# Antibody Fv design against a Sphingomonas HPt domain-containing protein

Target, the HPt domain-containing protein from Sphingomonas: MAEFEARMAVLRERFAVRARGDAGLVEAHARNGDRSALRDLCHALAGTAGMFGFSALGDAAGAVEDAVDEGVAEVQLQHLVTQLLAEVQRLPQGR

Starting Fv, numbered sequentially along each chain: VH: QVQLQQSGPELEKPGASVKISCKASGYDFAEYSMNWVKQSHGKSLEWIGLIFPLLGIISYNQKFRGKATLTVDKSSSTAYMDLLSLTSEDSAVYFCARLDIFLGNLDYWGSGTPVTVSS VL: DIELTQSPAIMSASPGEKVTMTCSASSSVSYIHWYQQKSGTSPKRWIYDTSNLDSGVPGRFSGSGSGNSYSLTISSVEAEDDATYYCQQYQILRMTFGSGTKVEIK

Folding the sequences together gives this model.
Amino acid sequence: MAEFEARMAVLRERFAVRARGDAGLVEAHARNGDRSALRDLCHALAGTAGMFGFSALGDAAGAVEDAVDEGVAEVQLQHLVTQLLAEVQRLPQGR
Amino acid sequence: QVQLQQSGPELEKPGASVKISCKASGYDFAEYSMNWVKQSHGKSLEWIGLIFPLLGIISYNQKFRGKATLTVDKSSSTAYMDLLSLTSEDSAVYFCARLDIFLGNLDYWGSGTPVTVSS
Amino acid sequence: DIELTQSPAIMSASPGEKVTMTCSASSSVSYIHWYQQKSGTSPKRWIYDTSNLDSGVPGRFSGSGSGNSYSLTISSVEAEDDATYYCQQYQILRMTFGSGTKVEIK
């Protein structure tokens, strides 16, 4: 248990580094109106964030994914993207 | 010092199954995913899937669901891939390769296991 | 899934020539990684995170790009560069490879 938790702490730091890099891509897809790419990236984030103990990030990514699937208005989608980017900023600093 | 040692060549009949192995050494086996890649003669690389031992995560390329099954034995630091219901289309070289699941590049590769399915 | 299209499929070059090959992604990606595979051997990581040369890779190699478009350049090819080069992308838990660019050195 202690060894597992120490390994998980290292993995969480590495996840945070990767997620901060992906935040730039989230922003780019949203800015470019590439909803398909935005949806796919958020699907990957939602599927993995919870595994590493970042449930708020996972929920925010899932909300963006769901919003794209449901065809919500641009204003609502931008609010959800903003919330997702805020959750990324709350991750532990890496790198 | 990282090494991935794969099992030797296989010759099988259509309809059979084969299990190939990839024994890892020189690193903490549980902390990296093991990936499997197919290379048919004259064709590009196809990702089959990964298994991440620490959390028991398995992810497959949809094309290989039902064809490939990935397992590990943590005590021997060995990854396995079973190929089921072999056809001539399964004839290829199969590589194992190590991945840091966050960096996403395959830093060490096995030597490959040729599988030939007779027609 | 993200498709990676490599161009050209095959190229010939004489020692000393500059060669550039491309890898185009069907959707924007964060990074492209490159592998060198010589005939009869396993692929080897060559360039990772778009532009970082792996240990032991000669300085004549470089990688660049962003978004959908990436390239690998060899500033002055040498005989040992005769190989196939593959690009690869990774979304966590899923990856794809490009079709490869075979470089033949005269």

All structures and outcomes here were predicted by computation and judged at the interface, not measured.

## Round 1: heavy-chain Leu55→Tyr

With heavy-chain Leu55→Tyr, the Fv was predicted to bind far worse than the starting design, which remained the template. In CDR-H2, the leucine had rested against target Phe4, Met8 and Phe52. The variant could not be placed reliably, perhaps because a long ring with a polar tip fitted poorly among these hydrophobic side chains.

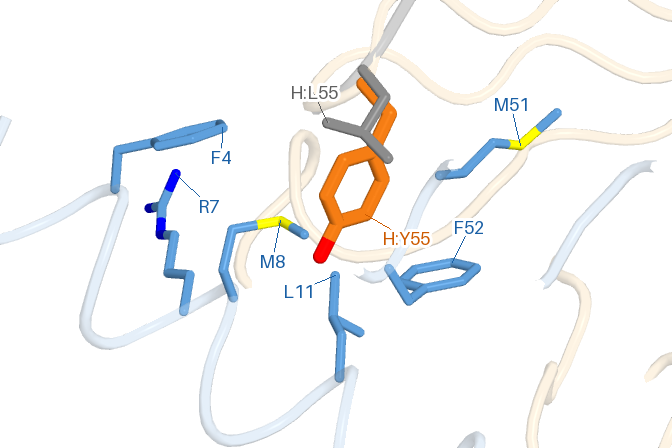
Heavy-chain Leu55→Tyr laid onto the template's pose near target Phe4, Met8 and Phe52, with the old side chain gray, the new one orange and target residues blue. Each close-up shows one of several predicted models, with close polar atoms joined by dashes; the text goes by what most predictions agree on, which may be fewer bonds.

## Round 2: heavy-chain Ala30→Leu

Heavy-chain Ala30→Leu strengthened the modelled interaction, and the variant became the template. The CDR-H1 alanine had only grazed target Arg7, whereas leucine packed against it. Arginine has a hydrocarbon stem beneath its charged tip, and the longer side chain probably covered more of that surface.

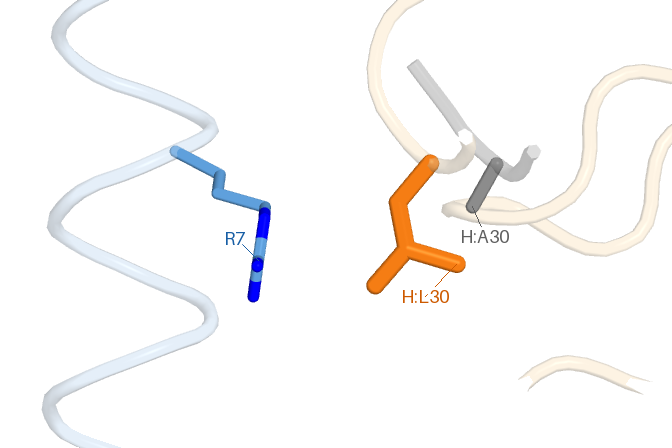
Heavy-chain Ala30→Leu beside target Arg7.

## Round 3: heavy-chain Leu30→Thr

The modelled interaction got weaker with heavy-chain Leu30→Thr, so leucine stayed. Threonine traded the packing on target Arg7 for a hydrogen bond to it. Together with the alanine result, this suggested that nonpolar reach was worth more here than a polar bond competing with water.

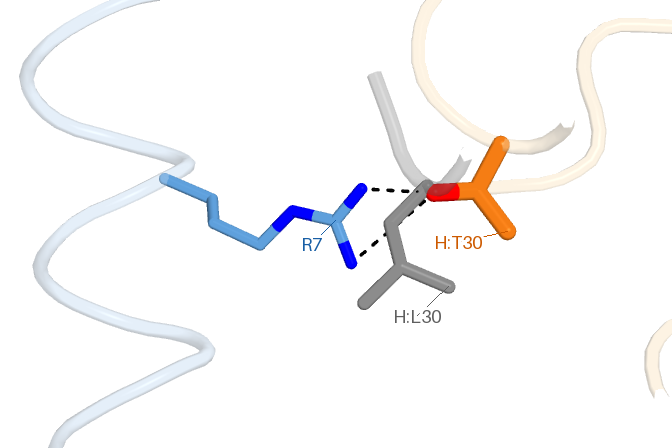
Heavy-chain Leu30→Thr next to target Arg7.

## Round 4: heavy-chain Leu55→Ile

Heavy-chain Leu55→Ile left predicted binding about the same, and the template was kept. Isoleucine met target Phe4, Met8 and Phe52 just as leucine had. The patch apparently accepted different branching when size and hydrophobicity were preserved.

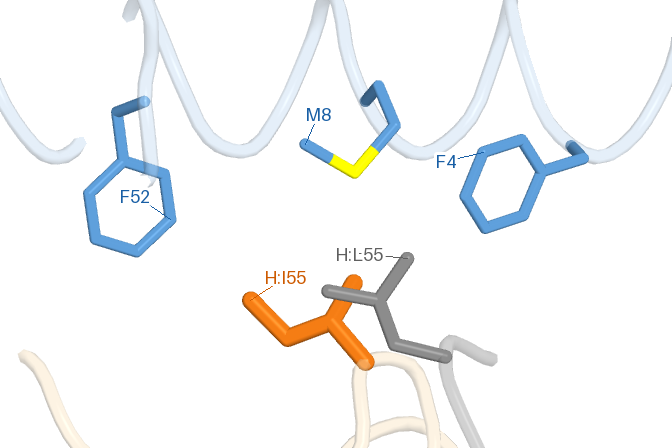
Heavy-chain Leu55→Ile with target Phe4, Met8 and Phe52.

## Round 5: heavy-chain Phe102→Tyr

After heavy-chain Phe102→Tyr, the Fv was predicted to bind much worse, and the change was dropped. The CDR-H3 phenylalanine had nestled among target Leu11, Arg14, Phe15 and Phe52, with a backbone hydrogen bond to target Arg18. Tyrosine lay against only target Arg14 and Val17, as though its hydroxyl could not be accommodated in the hydrophobic site.

Heavy-chain Glu31 also lost its salt bridge to target Arg7. New packing of heavy-chain Leu54, Ile57 and Ile101 on target Met8, Phe52 and Arg14, respectively, did not compensate.

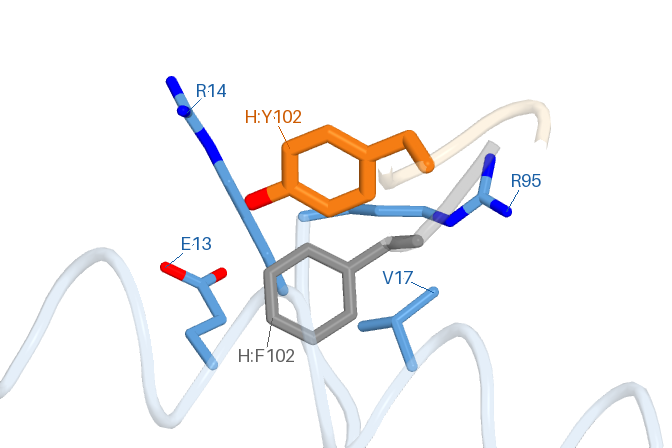
Heavy-chain Phe102→Tyr near target Arg14 and Val17, with the old binder laid onto the new pose.

## Round 6: heavy-chain Glu31→Arg

Heavy-chain Glu31→Arg greatly weakened the modelled interaction and was discarded. The CDR-H1 glutamate had both packed on target Arg7 and formed a salt bridge with it. No dependable pose emerged for the variant. Reversing the charge beside target Arg7 and Arg14 plausibly introduced repulsion.

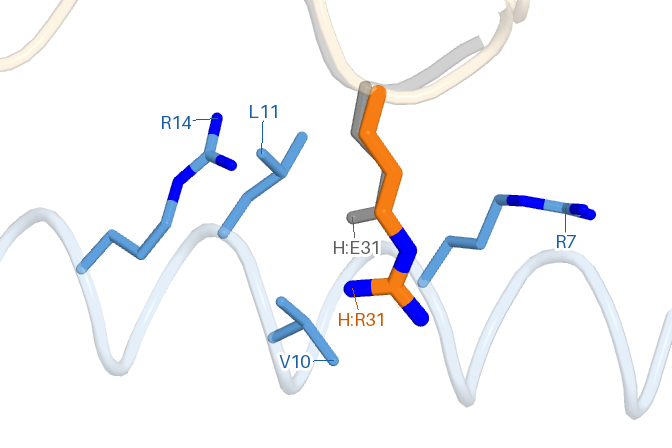
Heavy-chain Glu31→Arg overlaid on the template's pose near target Arg7 and Arg14.

## Round 7: heavy-chain Ile101→Arg

The Fv carrying heavy-chain Ile101→Arg was predicted to bind far worse, so isoleucine was retained. In the template, this CDR-H3 residue only brushed target Phe52, and the variant's placement was uncertain. So light a contact hardly explained the loss, but a long cation may have been unwelcome between hydrophobic residues and target Arg14.

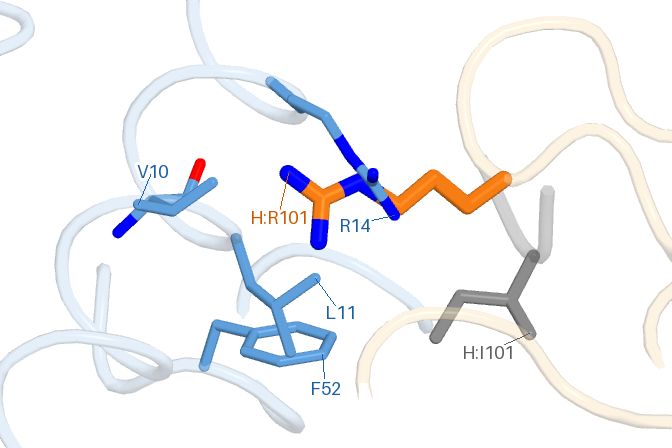
Heavy-chain Ile101→Arg superposed on the template's pose near target Leu11, Arg14 and Phe52.

## Round 8: heavy-chain Glu31→Gln

With heavy-chain Glu31→Gln, the modelled interaction became much weaker, and the template stood. Glutamine has nearly the shape of glutamate but cannot form its salt bridge to target Arg7, and the complex could not be modelled with confidence. Removing the charge with nothing to replace it may have been the cost.

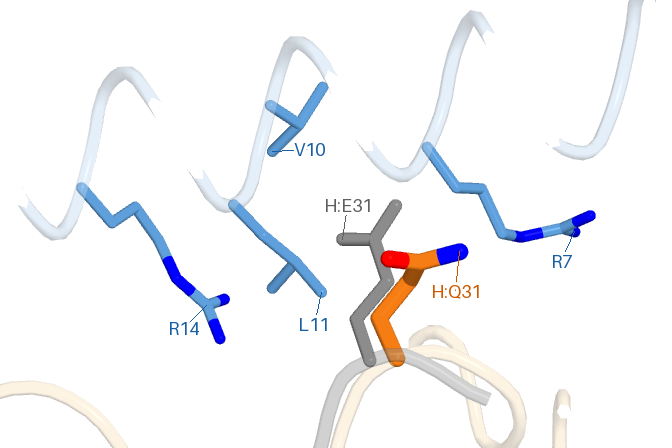
Heavy-chain Glu31→Gln laid onto the template's pose beside target Arg7 and Arg14.

## Round 9: heavy-chain Phe102→Lys

Heavy-chain Phe102→Lys was predicted to bind far worse and was not kept. The ring that had packed among target Leu11, Arg14, Phe15 and Phe52 was gone, and no trustworthy pose remained. Like tyrosine, lysine brought a polar tip, suggesting that this site needed a fully nonpolar side chain. Its charge could also have repelled target Arg14 and Arg18.

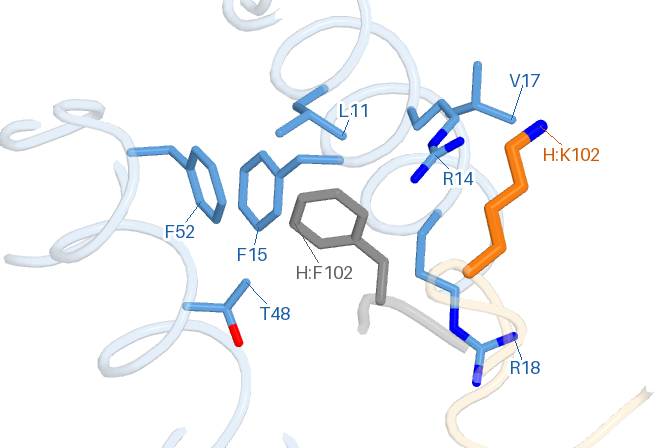
Heavy-chain Phe102→Lys overlaid on the template's pose among target Leu11, Arg14, Phe15, Arg18 and Phe52.

## Round 10: heavy-chain Glu31→Phe

Predicted binding was essentially unchanged by heavy-chain Glu31→Phe, and glutamate stayed in the template. Phenylalanine gave up the salt bridge but kept the packing on target Arg7 and spread onto target Val10, Leu11 and Arg14. A negative charge was therefore not essential. Broad packing seemed able to replace it, an exchange that glutamine and arginine presumably could not make.

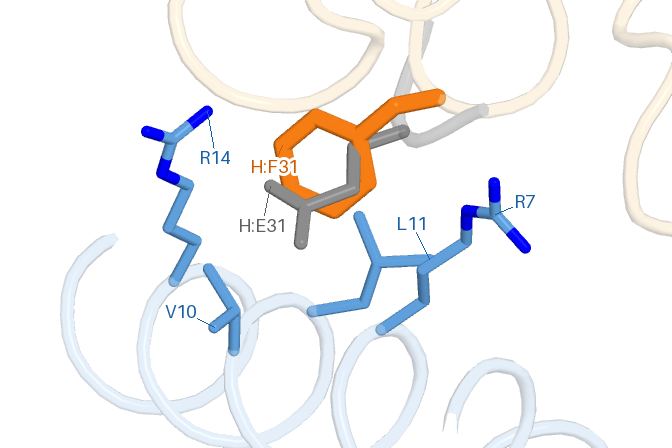
Heavy-chain Glu31→Phe with target Arg7, Val10, Leu11 and Arg14.

## Round 11: heavy-chain Asp100→Ile

Heavy-chain Asp100→Ile made the modelled interaction far weaker, so aspartate remained. It had formed a salt bridge from CDR-H3 to target Arg14, and without it the Fv found no convincing placement. The missing charge pair was a likely cause, although a disturbed loop could not be excluded.

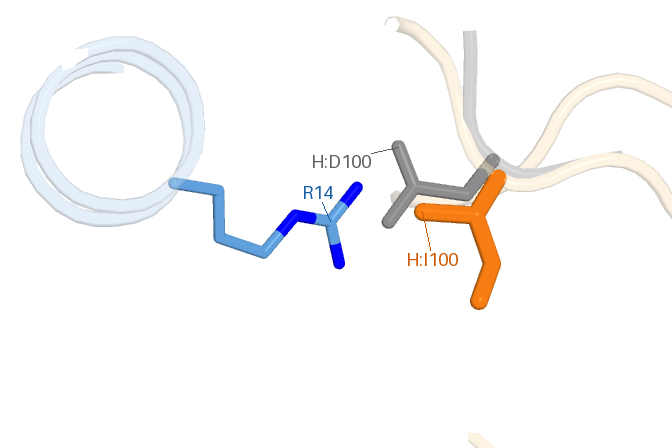
Heavy-chain Asp100→Ile superposed on the template's pose next to target Arg14.

## Round 12: light-chain Ser28→Lys

The light-chain Ser28→Lys variant was predicted to bind about as well as the template and was not adopted. The CDR-L1 serine had made no lasting contact, while lysine formed a salt bridge to target Asp34 and a hydrogen bond to target Ser36. At the edge of the interface, these bonds may only have repaid the cost of displacing water and restraining a flexible side chain.

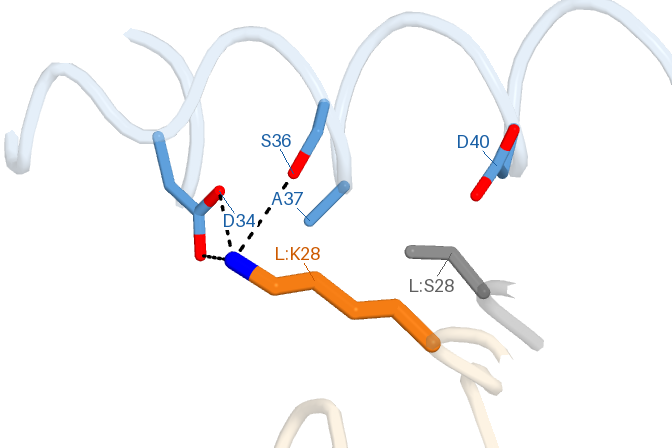
Light-chain Ser28→Lys near target Asp34 and Ser36.

## Round 13: heavy-chain Leu54→Pro

The modelled interaction weakened with heavy-chain Leu54→Pro, and the change was set aside. The CDR-H2 leucine had covered target Phe4, Arg7 and Leu11, but proline reached only Arg7. The pose shifted, so that heavy-chain Glu31 lost its packing and salt bridge with target Arg7, heavy-chain Leu55 left target Phe4, and light-chain Ser27 met target Ala37. Proline's short reach and rigid backbone could both have contributed.

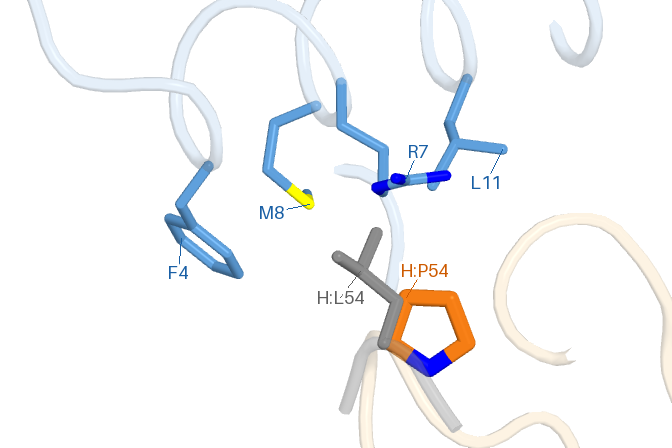
Heavy-chain Leu54→Pro with target Phe4, Arg7 and Leu11.

## Round 14: heavy-chain Asp28→Tyr

Heavy-chain Asp28→Tyr made no real difference to the modelled interaction, so the template was unchanged. The CDR-H1 aspartate's salt bridge to target Arg7 gave way to tyrosine packing on the same residue, while heavy-chain Leu54 lost its contact there. As at heavy-chain position 31, an aromatic ring appeared to be a fair trade for an acid.

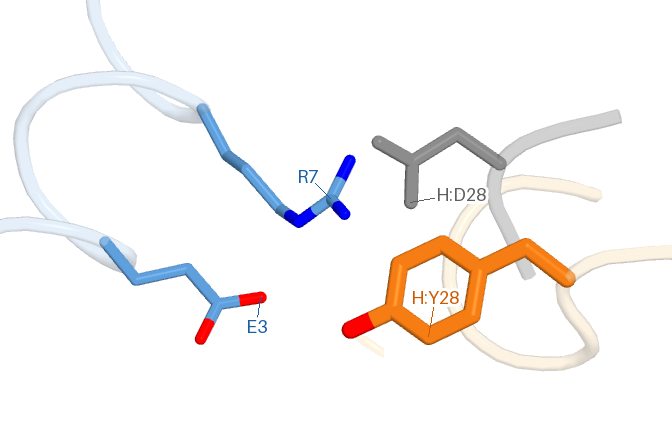
Heavy-chain Asp28→Tyr near target Glu3 and Arg7.

## Round 15: heavy-chain Ile101→His

With heavy-chain Ile101→His, the Fv was predicted to bind worse, and isoleucine again stayed. A faint contact with target Phe52 became an equally faint one with target Met51. Heavy-chain Phe52 moved from target Leu11 to target Met51 and Phe52, and heavy-chain Leu54 gained target Met8. Given this result and the arginine one, isoleucine may have served to position its neighbors in a way that more polar residues could not.

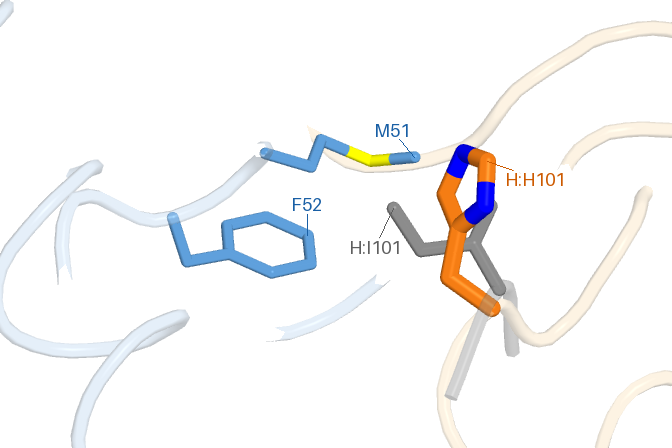
Heavy-chain Ile101→His beside target Met51 and Phe52.

## Round 16: heavy-chain Leu55→Lys

Heavy-chain Leu55→Lys sharply weakened the modelled interaction and was rejected. Leucine had packed on target Phe4, Met8 and Phe52, while the lysine variant yielded no reliable complex. Burying a charge against that patch would be costly, consistent with isoleucine being the only replacement tolerated.

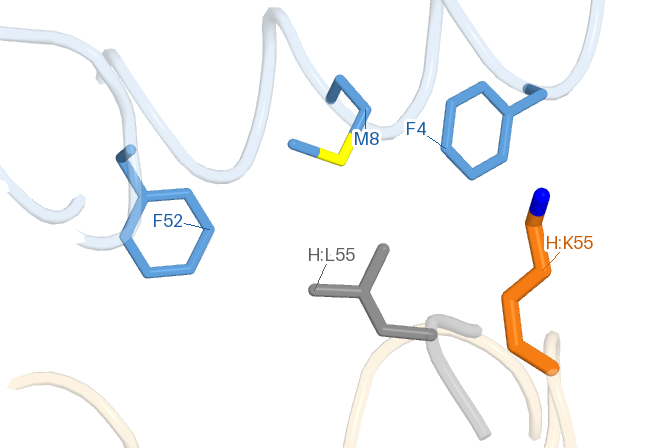
Heavy-chain Leu55→Lys laid onto the template's pose near target Phe4, Met8 and Phe52.

## Round 17: heavy-chain Leu55→Tyr

Heavy-chain Leu55→Tyr, now in the template containing heavy-chain Leu30, was again predicted to bind far worse and was dropped. Leucine's packing on target Phe4, Met8 and Phe52 once more gave way to an uncertain pose. The added contact in CDR-H1 evidently could not offset the apparent mismatch.

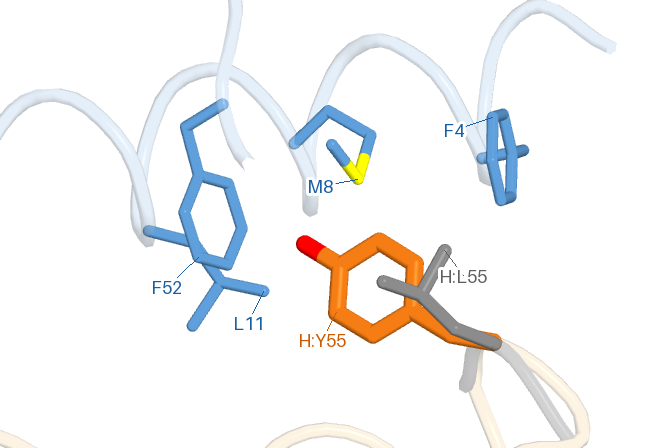
Heavy-chain Leu55→Tyr overlaid on the template's pose among target Phe4, Met8, Leu11 and Phe52.

## Round 18: heavy-chain Ser33→Ala

After heavy-chain Ser33→Ala, the Fv was predicted to bind far better, and it became the template. Neither serine nor alanine at this CDR-H1 position touched the target consistently, but the neighbors changed. Heavy-chain Glu31 switched its salt bridge from target Arg7 to Arg14, heavy-chain Tyr32 began packing on target Arg14, and heavy-chain Asp28 added packing on target Arg7. Removing the hydroxyl may have let the loop settle differently, though the contacts did not show how.

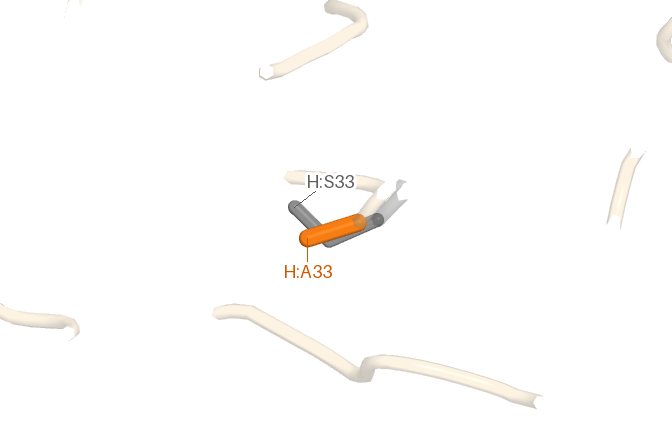
Heavy-chain Ser33→Ala, with no target residue close enough to be drawn.

## The final design

The best design carried heavy-chain Ala30→Leu/Ser33→Ala. It had a confidently modelled interface and was predicted to bind far better than the starting Fv.

Final sequence: VH: QVQLQQSGPELEKPGASVKISCKASGYDFLEYAMNWVKQSHGKSLEWIGLIFPLLGIISYNQKFRGKATLTVDKSSSTAYMDLLSLTSEDSAVYFCARLDIFLGNLDYWGSGTPVTVSS VL: DIELTQSPAIMSASPGEKVTMTCSASSSVSYIHWYQQKSGTSPKRWIYDTSNLDSGVPGRFSGSGSGNSYSLTISSVEAEDDATYYCQQYQILRMTFGSGTKVEIK

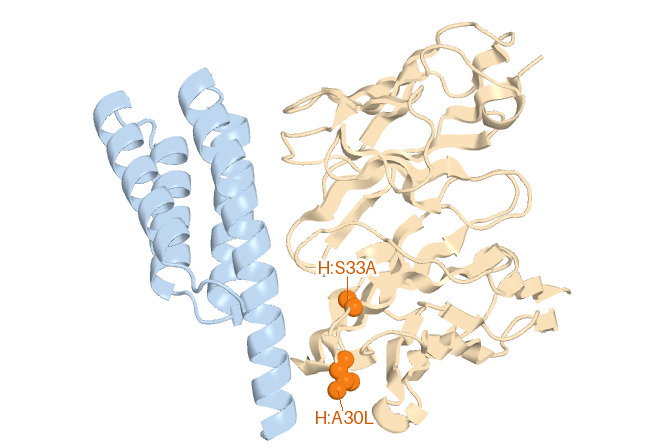
The final complex, with the target pale blue, the binder pale orange and the changed side chains at heavy-chain positions 30 and 33 as orange spheres.

## What the predictions favored against this target

The predictions favored nonpolar side chains of matching size on the target's hydrophobic helical surface. Heavy-chain position 102 called for phenylalanine against target Leu11, Phe15 and Phe52, and position 55 for leucine or isoleucine against target Phe4, Met8 and Phe52. Heavy-chain Leu54 and Ile101 were also best retained.

The target's arginines favored both acids and packing. Target Arg14 paired with heavy-chain Asp100 and, in the final design, Glu31. Target Arg7 was served by heavy-chain Asp28 and Leu30, and aromatic rings could stand in at heavy-chain position 28 or 31 in the Ser33 template. Alanine was strongly preferred to serine at heavy-chain position 33, apparently for indirect reasons.

In the final model, light-chain Asp49 formed a salt bridge with target Arg18, and light-chain Tyr31 and Gln91 hydrogen-bonded to target Asp22 and Asp40, respectively, although none of these positions was varied.

The predictions argued against hydroxyls or charges in the hydrophobic sites, positive charges near the target's arginines, proline at heavy-chain position 54, and removing an acid without gaining packing in return. Extra polar bonds at the rim brought no predicted benefit.